Scientist: The target is a HIRAN domain-containing protein from Thermodesulfobacteriota.

Target sequence: MKNNVFSPIQTRLTGVTFDDCQANIRKWGCPDIGTYALVREPENPHDPNAVRVSLFGIYEMGYLPRWLAKDIAPQMDAGRTFIAEFICRNEYGAYENIGITVRIVETVG

Starting minibinder: MRETEEEKDRRAREILEVIREFRKEIREAAEKKESEEELVESYFERLKEILKGTKPDPDKQLRRLKRFLKPLLRYERRRRRR

Predicted structure:
């Protein structure tokens, strides 16, 4: 059982080719935006722990990878709150899909 | 039916501006130890108007945006105390 302190963790998002994420990352994946919502998707047929990362909770940027979602989703369901900080875009070339790296931080009162 | 990229861009920028104003006014109200409830509701109504007509589901989008605002404010208070 882990203690109550959540240590910030950096991750690349997954699922970045779906839900207009490519366009959203190109436009809103930047330091001027800086922060994104985490949104639970418990009805996801492939992963009941699915956690989306979205600008305002509206414009999808991608998903947390499964290993991290498995850890964070139960904490969110228990009432803990988190935010994603922009770290960088992951650009591989003009014809390649773009990715995004964020840092997950718990928000405490 | 989907919004065009131009519509999404315009709407996102409107939301950003409202959030910027919200953060500033909530900070000022907290410094004066004034009630925040009416202020919060007025900003929720503004966001509701901006999201009116979005597709596919403006009510869902508003709920998600409201859930983001609280963590965002907590995150910003923490940064200021450093």

Colleague: All structures and binding effects here are computed predictions, not experimental measurements.

Scientist: In the first trial, does L65F in the binder reduce binding?

Colleague: Yes, predicted binding falls. In helix 3, L65 rests against target F56. The ring also reaches target I58, but binder A12 loses target Y59, so the extra bulk may shift the fit. The starting design remains the parent.

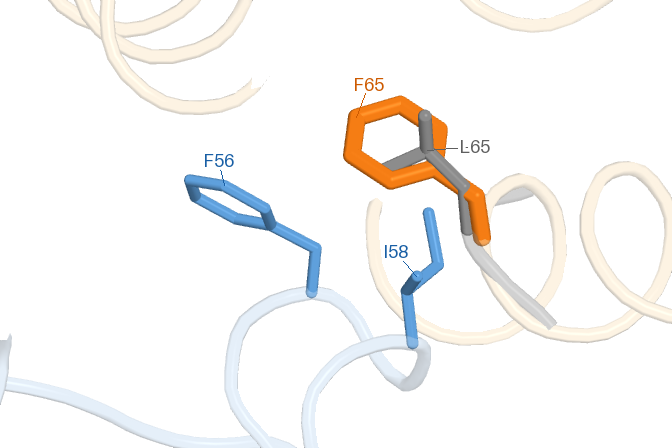
L65F beside target F56 and I58, with the old side chain gray, the new one orange and target residues blue. These views use one predicted model apiece and draw its polar contacts as dashes; the text counts only contacts that most of the models share.

Scientist: How does D9E, A12K, L16R and P71L together fare against the parent?

Colleague: Far worse, with no reliable complex predicted. In the parent's helix 1, A12 meets target W28 and Y59, and L16 meets target W28, I33 and F56. Long, charged side chains probably suit that hydrophobic patch poorly, though no change is isolated.

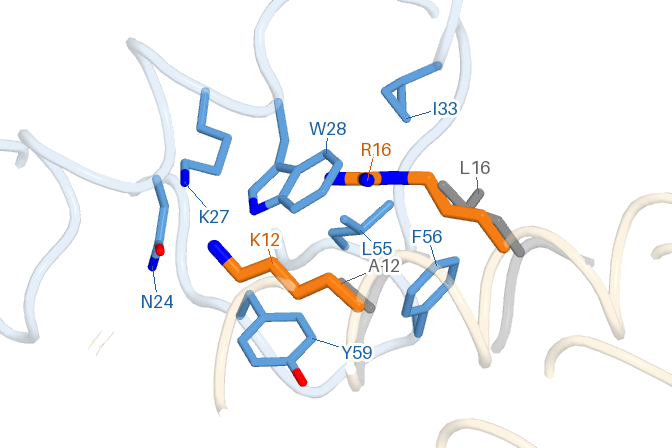
L16R and A12K laid onto the parent's pose near target W28, I33, F56 and Y59.

Scientist: Does Y75I weaken the interaction?

Colleague: Yes, the predicted interaction weakens greatly. Y75, in helix 3, covers target T35, I83 and E85 and hydrogen-bonds to E85. Isoleucine only grazes target T107, and binder F68 and L72 lose target I83. A short, branched side chain seems unable to replace the ring.

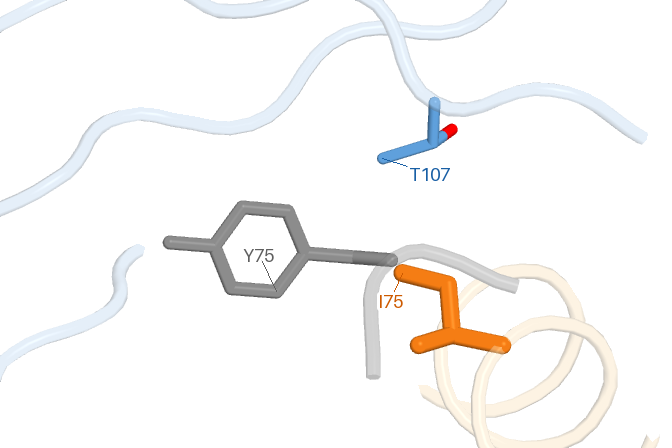
Y75I near target T107, with the old binder laid onto the new pose.

Scientist: Do L16Y, L51E, R64H and F68M reduce binding?

Colleague: Yes, sharply in the prediction, which finds no dependable arrangement. The changes remove R64's salt bridge to target E60 and F68's ring from target Y36, A37, F56 and I83, and put a charge beside target I58. Any of these could contribute.

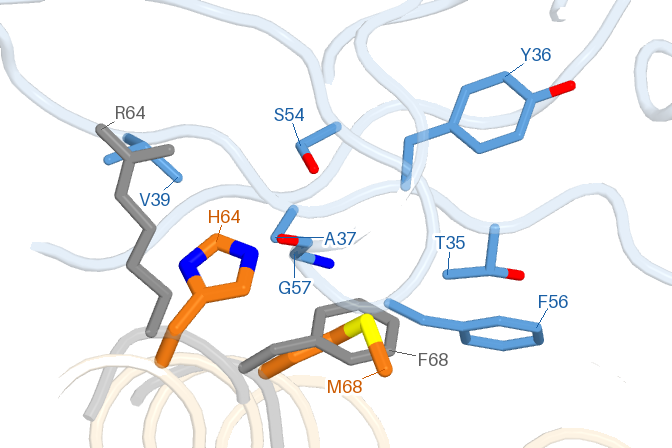
R64H and F68M near target Y36, A37, V39, F56 and G57.

Scientist: How does F68D compare with the parent?

Colleague: It is predicted to fare far worse. Aspartate keeps target A37 and F56 and hydrogen-bonds to the backbone of target G57, but loses Y36 and I83, while binder R64 loses its own bond to G57. A small charged group is probably a poor filling for this hydrophobic site.

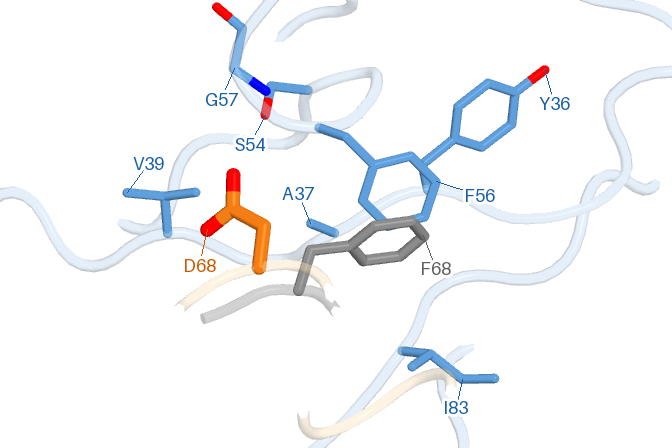
F68D among target Y36, A37, F56, G57 and I83.

Scientist: Do A12P, L65M, F68E and Y75F weaken the interaction?

Colleague: Yes, the predicted loss is large, and the binder's placement is uncertain. Proline may distort helix 1 beside target W28, and glutamate again puts a charge in F68's site. Y75F removes the hydroxyl near target E85, but cannot be judged in this company.

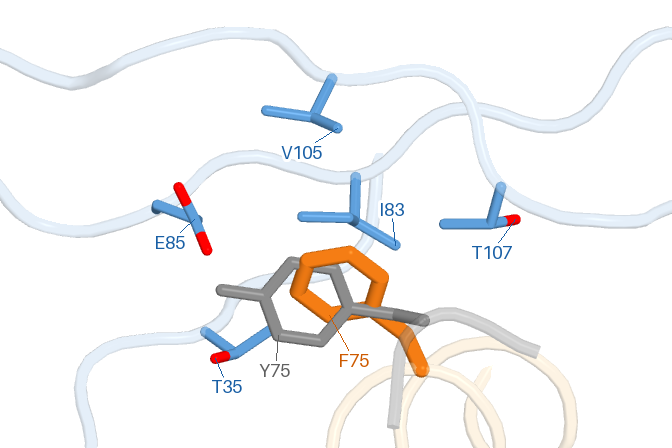
Y75F near target T35, I83 and E85.

Scientist: Do D9M, R13A, I19V and R64N reduce binding?

Colleague: Yes, predicted binding drops steeply, with no trustworthy pose. In the parent, D9 and R64 form salt bridges with target K27 and E60, R13 leans on target W28, and I19 touches target F56. Which alteration matters is unresolved.

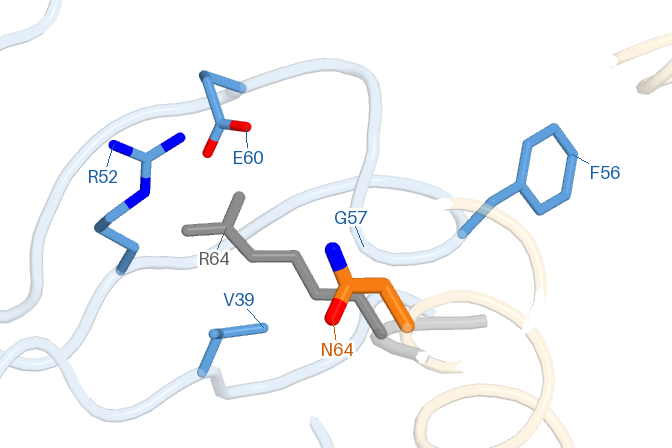
R64N near target V39, G57 and E60.

Scientist: How do K8A, D9P, L72I and R81F fare?

Colleague: Far worse, and no convincing complex is predicted. Binder K8 normally pairs with target D20 and hydrogen-bonds to target N24. Losing that and D9's salt bridge, while adding a proline, could unseat helix 1, though the other changes may contribute.

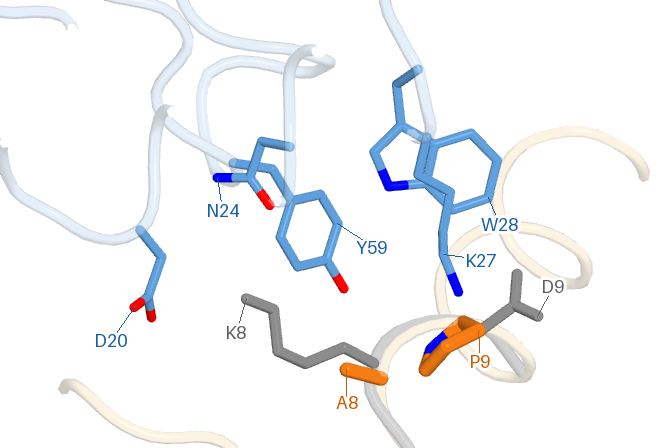
D9P and K8A laid onto the parent's pose near target D20, N24 and K27.

Scientist: Do K8Y, R64H, F68W and L72F weaken the interaction?

Colleague: Yes, heavily in the prediction, again without a settled pose. The salt-bridge partners of target D20 and E60 are gone, and larger rings may crowd target I83. These effects cannot be separated.

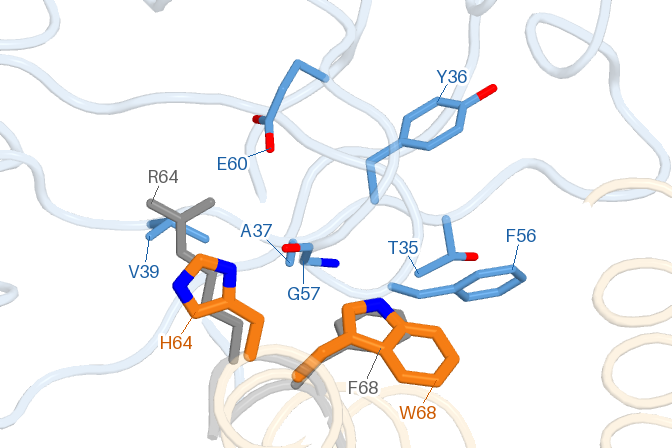
F68W and R64H near target Y36, A37, F56 and E60.

Scientist: Does D9R alone reduce binding?

Colleague: Yes, predicted binding falls greatly, and the binder has no reliable placement. D9 pairs with target K27, so arginine would face another positive charge. Repulsion is a plausible cause.

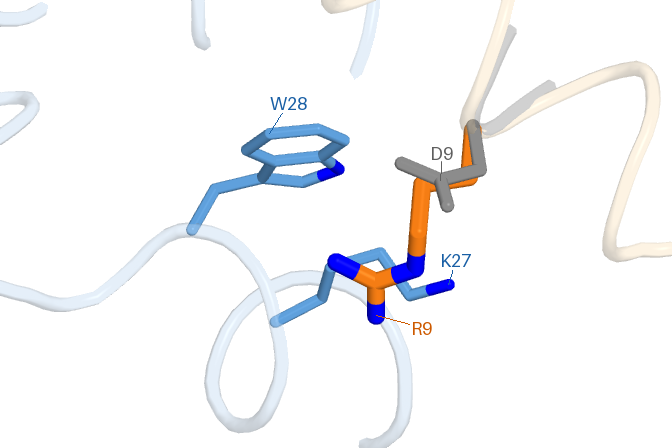
D9R laid onto the parent's pose beside target K27 and W28.

Scientist: How does R78Q fare?

Colleague: It is predicted to fare better, and becomes the parent. Late in helix 3, R78 only brushes target V105 and E106. Glutamine hydrogen-bonds to the backbone of target E106 and V108, so its shorter reach and amide group seem well matched to that stretch.

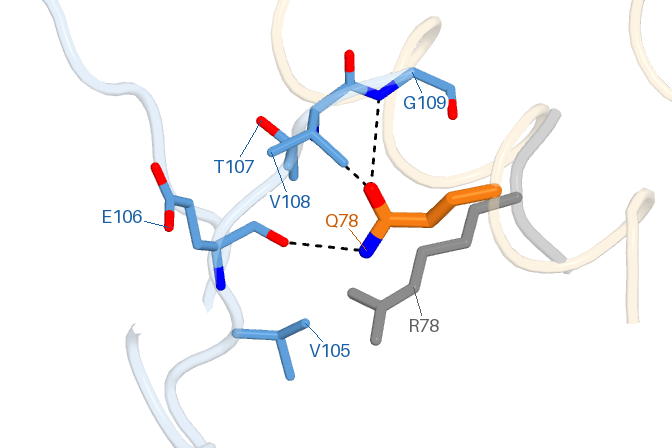
R78Q alongside target V105 through G109.

Scientist: Does I19V weaken the interaction?

Colleague: No, the predicted interaction is essentially unaffected. Valine in helix 1 still touches target F56, although binder L16 loses target W28. The smaller hydrophobic side chain seems sufficient, but the change is not kept.

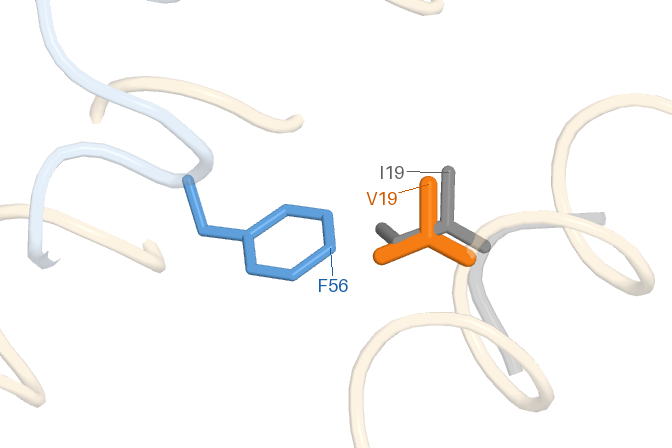
I19V beside target F56.

Scientist: Do E5L, R11K, I19V and P71V reduce binding?

Colleague: No, predicted binding increases, and this becomes the parent. L5 gives up a salt bridge with target K27 but removes a negative charge near target D20. K11 still skims target Y59, and V19 keeps F56. In helix 3, where P71 touches target T81, valine also reaches I83 and T107. Binder K8 and A12 gain backbone hydrogen bonds with target Y59. Less repulsion and fuller packing may both help, but only I19V has been tried alone.

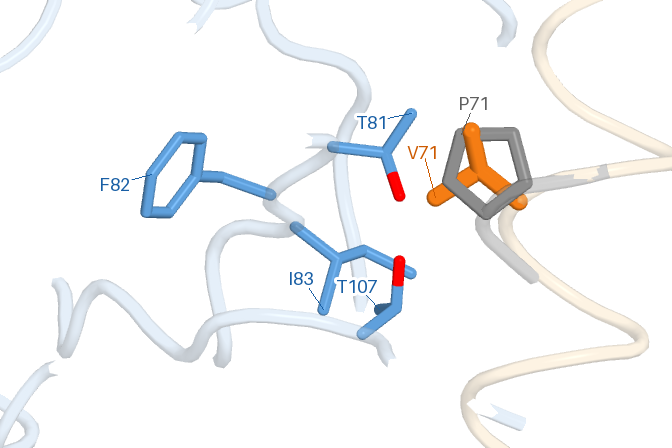
P71V near target T81, I83 and T107.

Scientist: How does F68Y fare?

Colleague: About equally in the prediction, so the parent stays. Tyrosine keeps the ring's contacts with target Y36, A37, F56 and I83, and both it and binder R23 gain hydrogen bonds to target T35. The hydroxyl fits without a clear benefit.

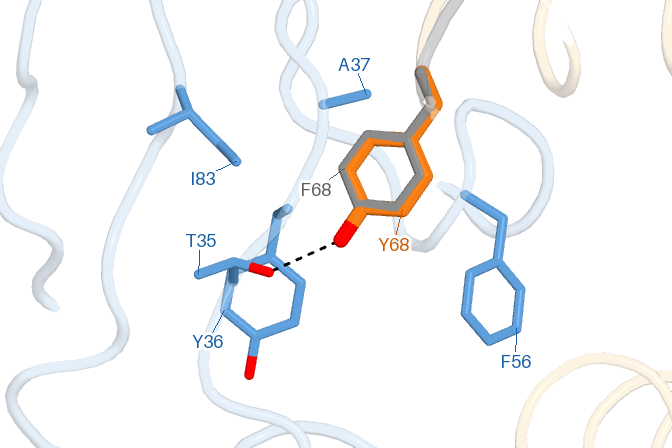
F68Y among target T35, Y36, A37, F56 and I83.

Scientist: Do K8R, I15L, R20M and Y75H weaken the interaction?

Colleague: No, it is predicted to hold, and the parent stays. R8 keeps the salt bridge to target D20, L15 touches target F56 and Y59, and M20 lies lightly against target D32 and I33. H75 loses target T35 but keeps I83, T107 and the hydrogen bond to E85, suggesting that another flat ring can serve.

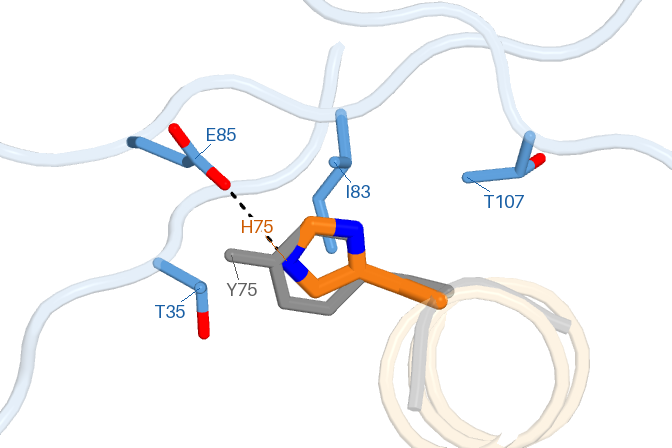
Y75H near target T35, I83, E85 and T107.

Scientist: Does L72R reduce binding?

Colleague: Yes, predicted binding falls. L72, in helix 3, has only slight contact with target T35 and I83. Arginine hydrogen-bonds to T35, but binder F68 loses target Y36 and I83, and binder R23 loses its bond to the backbone of target I33. The new bond seems to cost its neighbors their fit.

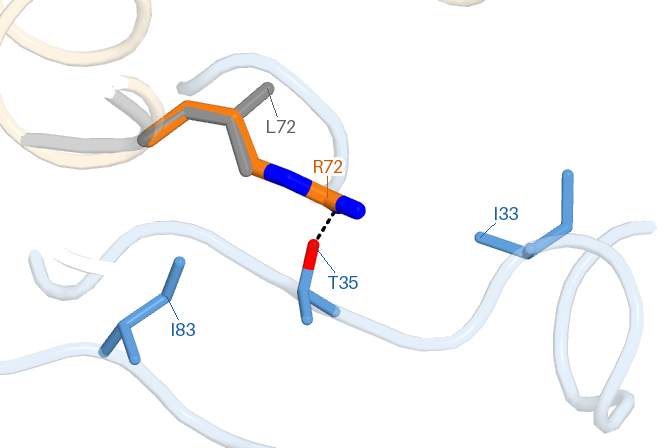
L72R near target I33, T35 and I83.

Scientist: How do A12V, Q61R, R64L and Y75E fare?

Colleague: Far worse in the prediction. V12 and R61 stay beside their target partners, though V12 lacks the backbone bond to target Y59. L64 loses the salt bridge to target E60 and the hydrogen bond to G57. E75 gives up the ring's contacts and sets a negative charge beside target E85. The changes at 64 and 75 are likely suspects, though neither is isolated.

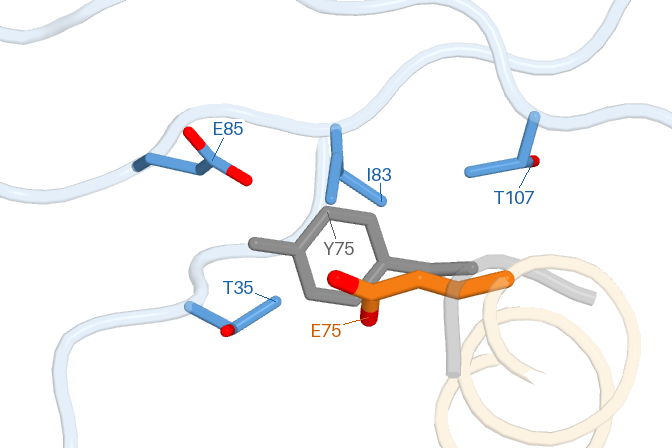
Y75E near target T35, I83, E85 and T107.

Scientist: Do L16V, R74L, Y75F and R81Y weaken the interaction?

Colleague: No, the predicted interaction is about the same, and the parent stays. V16 touches target W28, I33 and F56. L74 loses the hydrogen bond to target T81 but gains T107, and Y81, in a binder loop, lets go of target G109. F75 keeps the ring's contacts and adds target V105 without bonding to E85, so the ring appears to matter more than the hydroxyl.

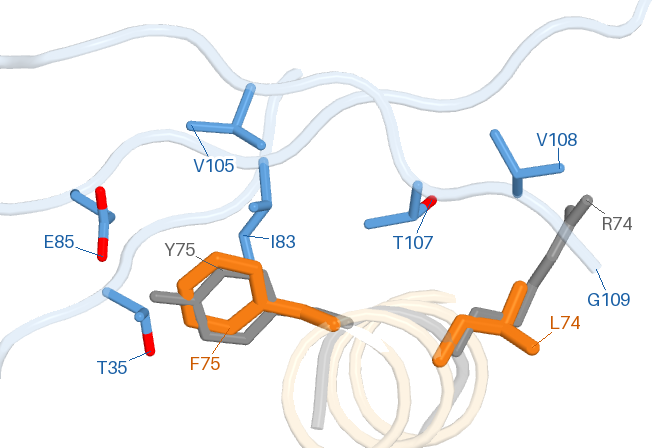
Y75F and R74L near target T81's neighbor I83, and E85, V105, T107 and G109.

Scientist: Do D9M, E36R, F68Y and R74K reduce binding?

Colleague: No, predicted binding increases, and all are kept. M9 trades the salt bridge for contact with target A23, N24, K27 and W28, so an acid is not required there. Y68 hydrogen-bonds to target T35, including its backbone. K74 keeps the bond to target T81 and adds T107 and V108, while binder R36 makes no lasting target contact. F68Y alone made little difference, so broader packing at 9 and 74 may help, but the credit cannot be assigned.

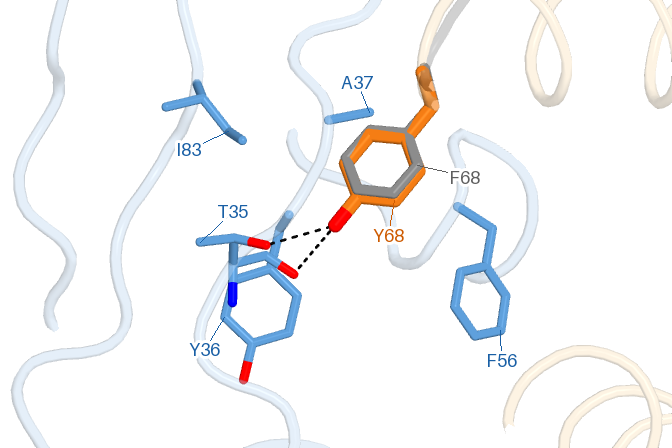
F68Y beside target T35, Y36, A37, F56 and I83.

Scientist: Which design is best overall?

Colleague: That last variant, with a confidently modeled interface and far better predicted binding than the start. It carries E5L, D9M, R11K, I19V, E36R, F68Y, P71V, R74K and R78Q.

Final sequence: MRETLEEKMRKAREILEVVREFRKEIREAAEKKESREELVESYFERLKEILKGTKPDPDKQLRRLKRYLKVLLKYERQRRRR

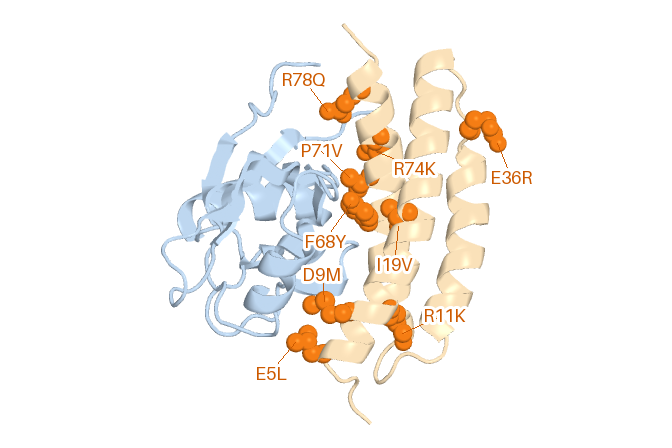
The final complex, with the target pale blue, the binder pale orange and side chains that differ from the start as orange spheres.

Scientist: What does this target want from a binder?

Colleague: The predictions favor aromatic rings on helix 3: phenylalanine or tyrosine at 68, against target Y36, A37, F56 and I83, and tyrosine at 75, over target I83 and E85, where phenylalanine and histidine are tolerated alongside other changes. Glutamine at 78 suits the backbone of target E106 and V108.

On helix 1, they favor nonpolar side chains at 12, 15, 16 and 19 around target W28, F56 and Y59. The better designs keep a positive residue at 8 for target D20 and arginine at 64 for target E60, though neither is tested alone. L5, M9, V71 and K74 add packing, each as part of a favorable group.

The predictions argue against arginine at 9 or 72, phenylalanine at 65, isoleucine at 75 and an acid at 68. Less certainly, they disfavor an acid at 75, and prolines or charges in helix 1's hydrophobic face. An added contact appears most useful when the neighboring aromatic contacts survive.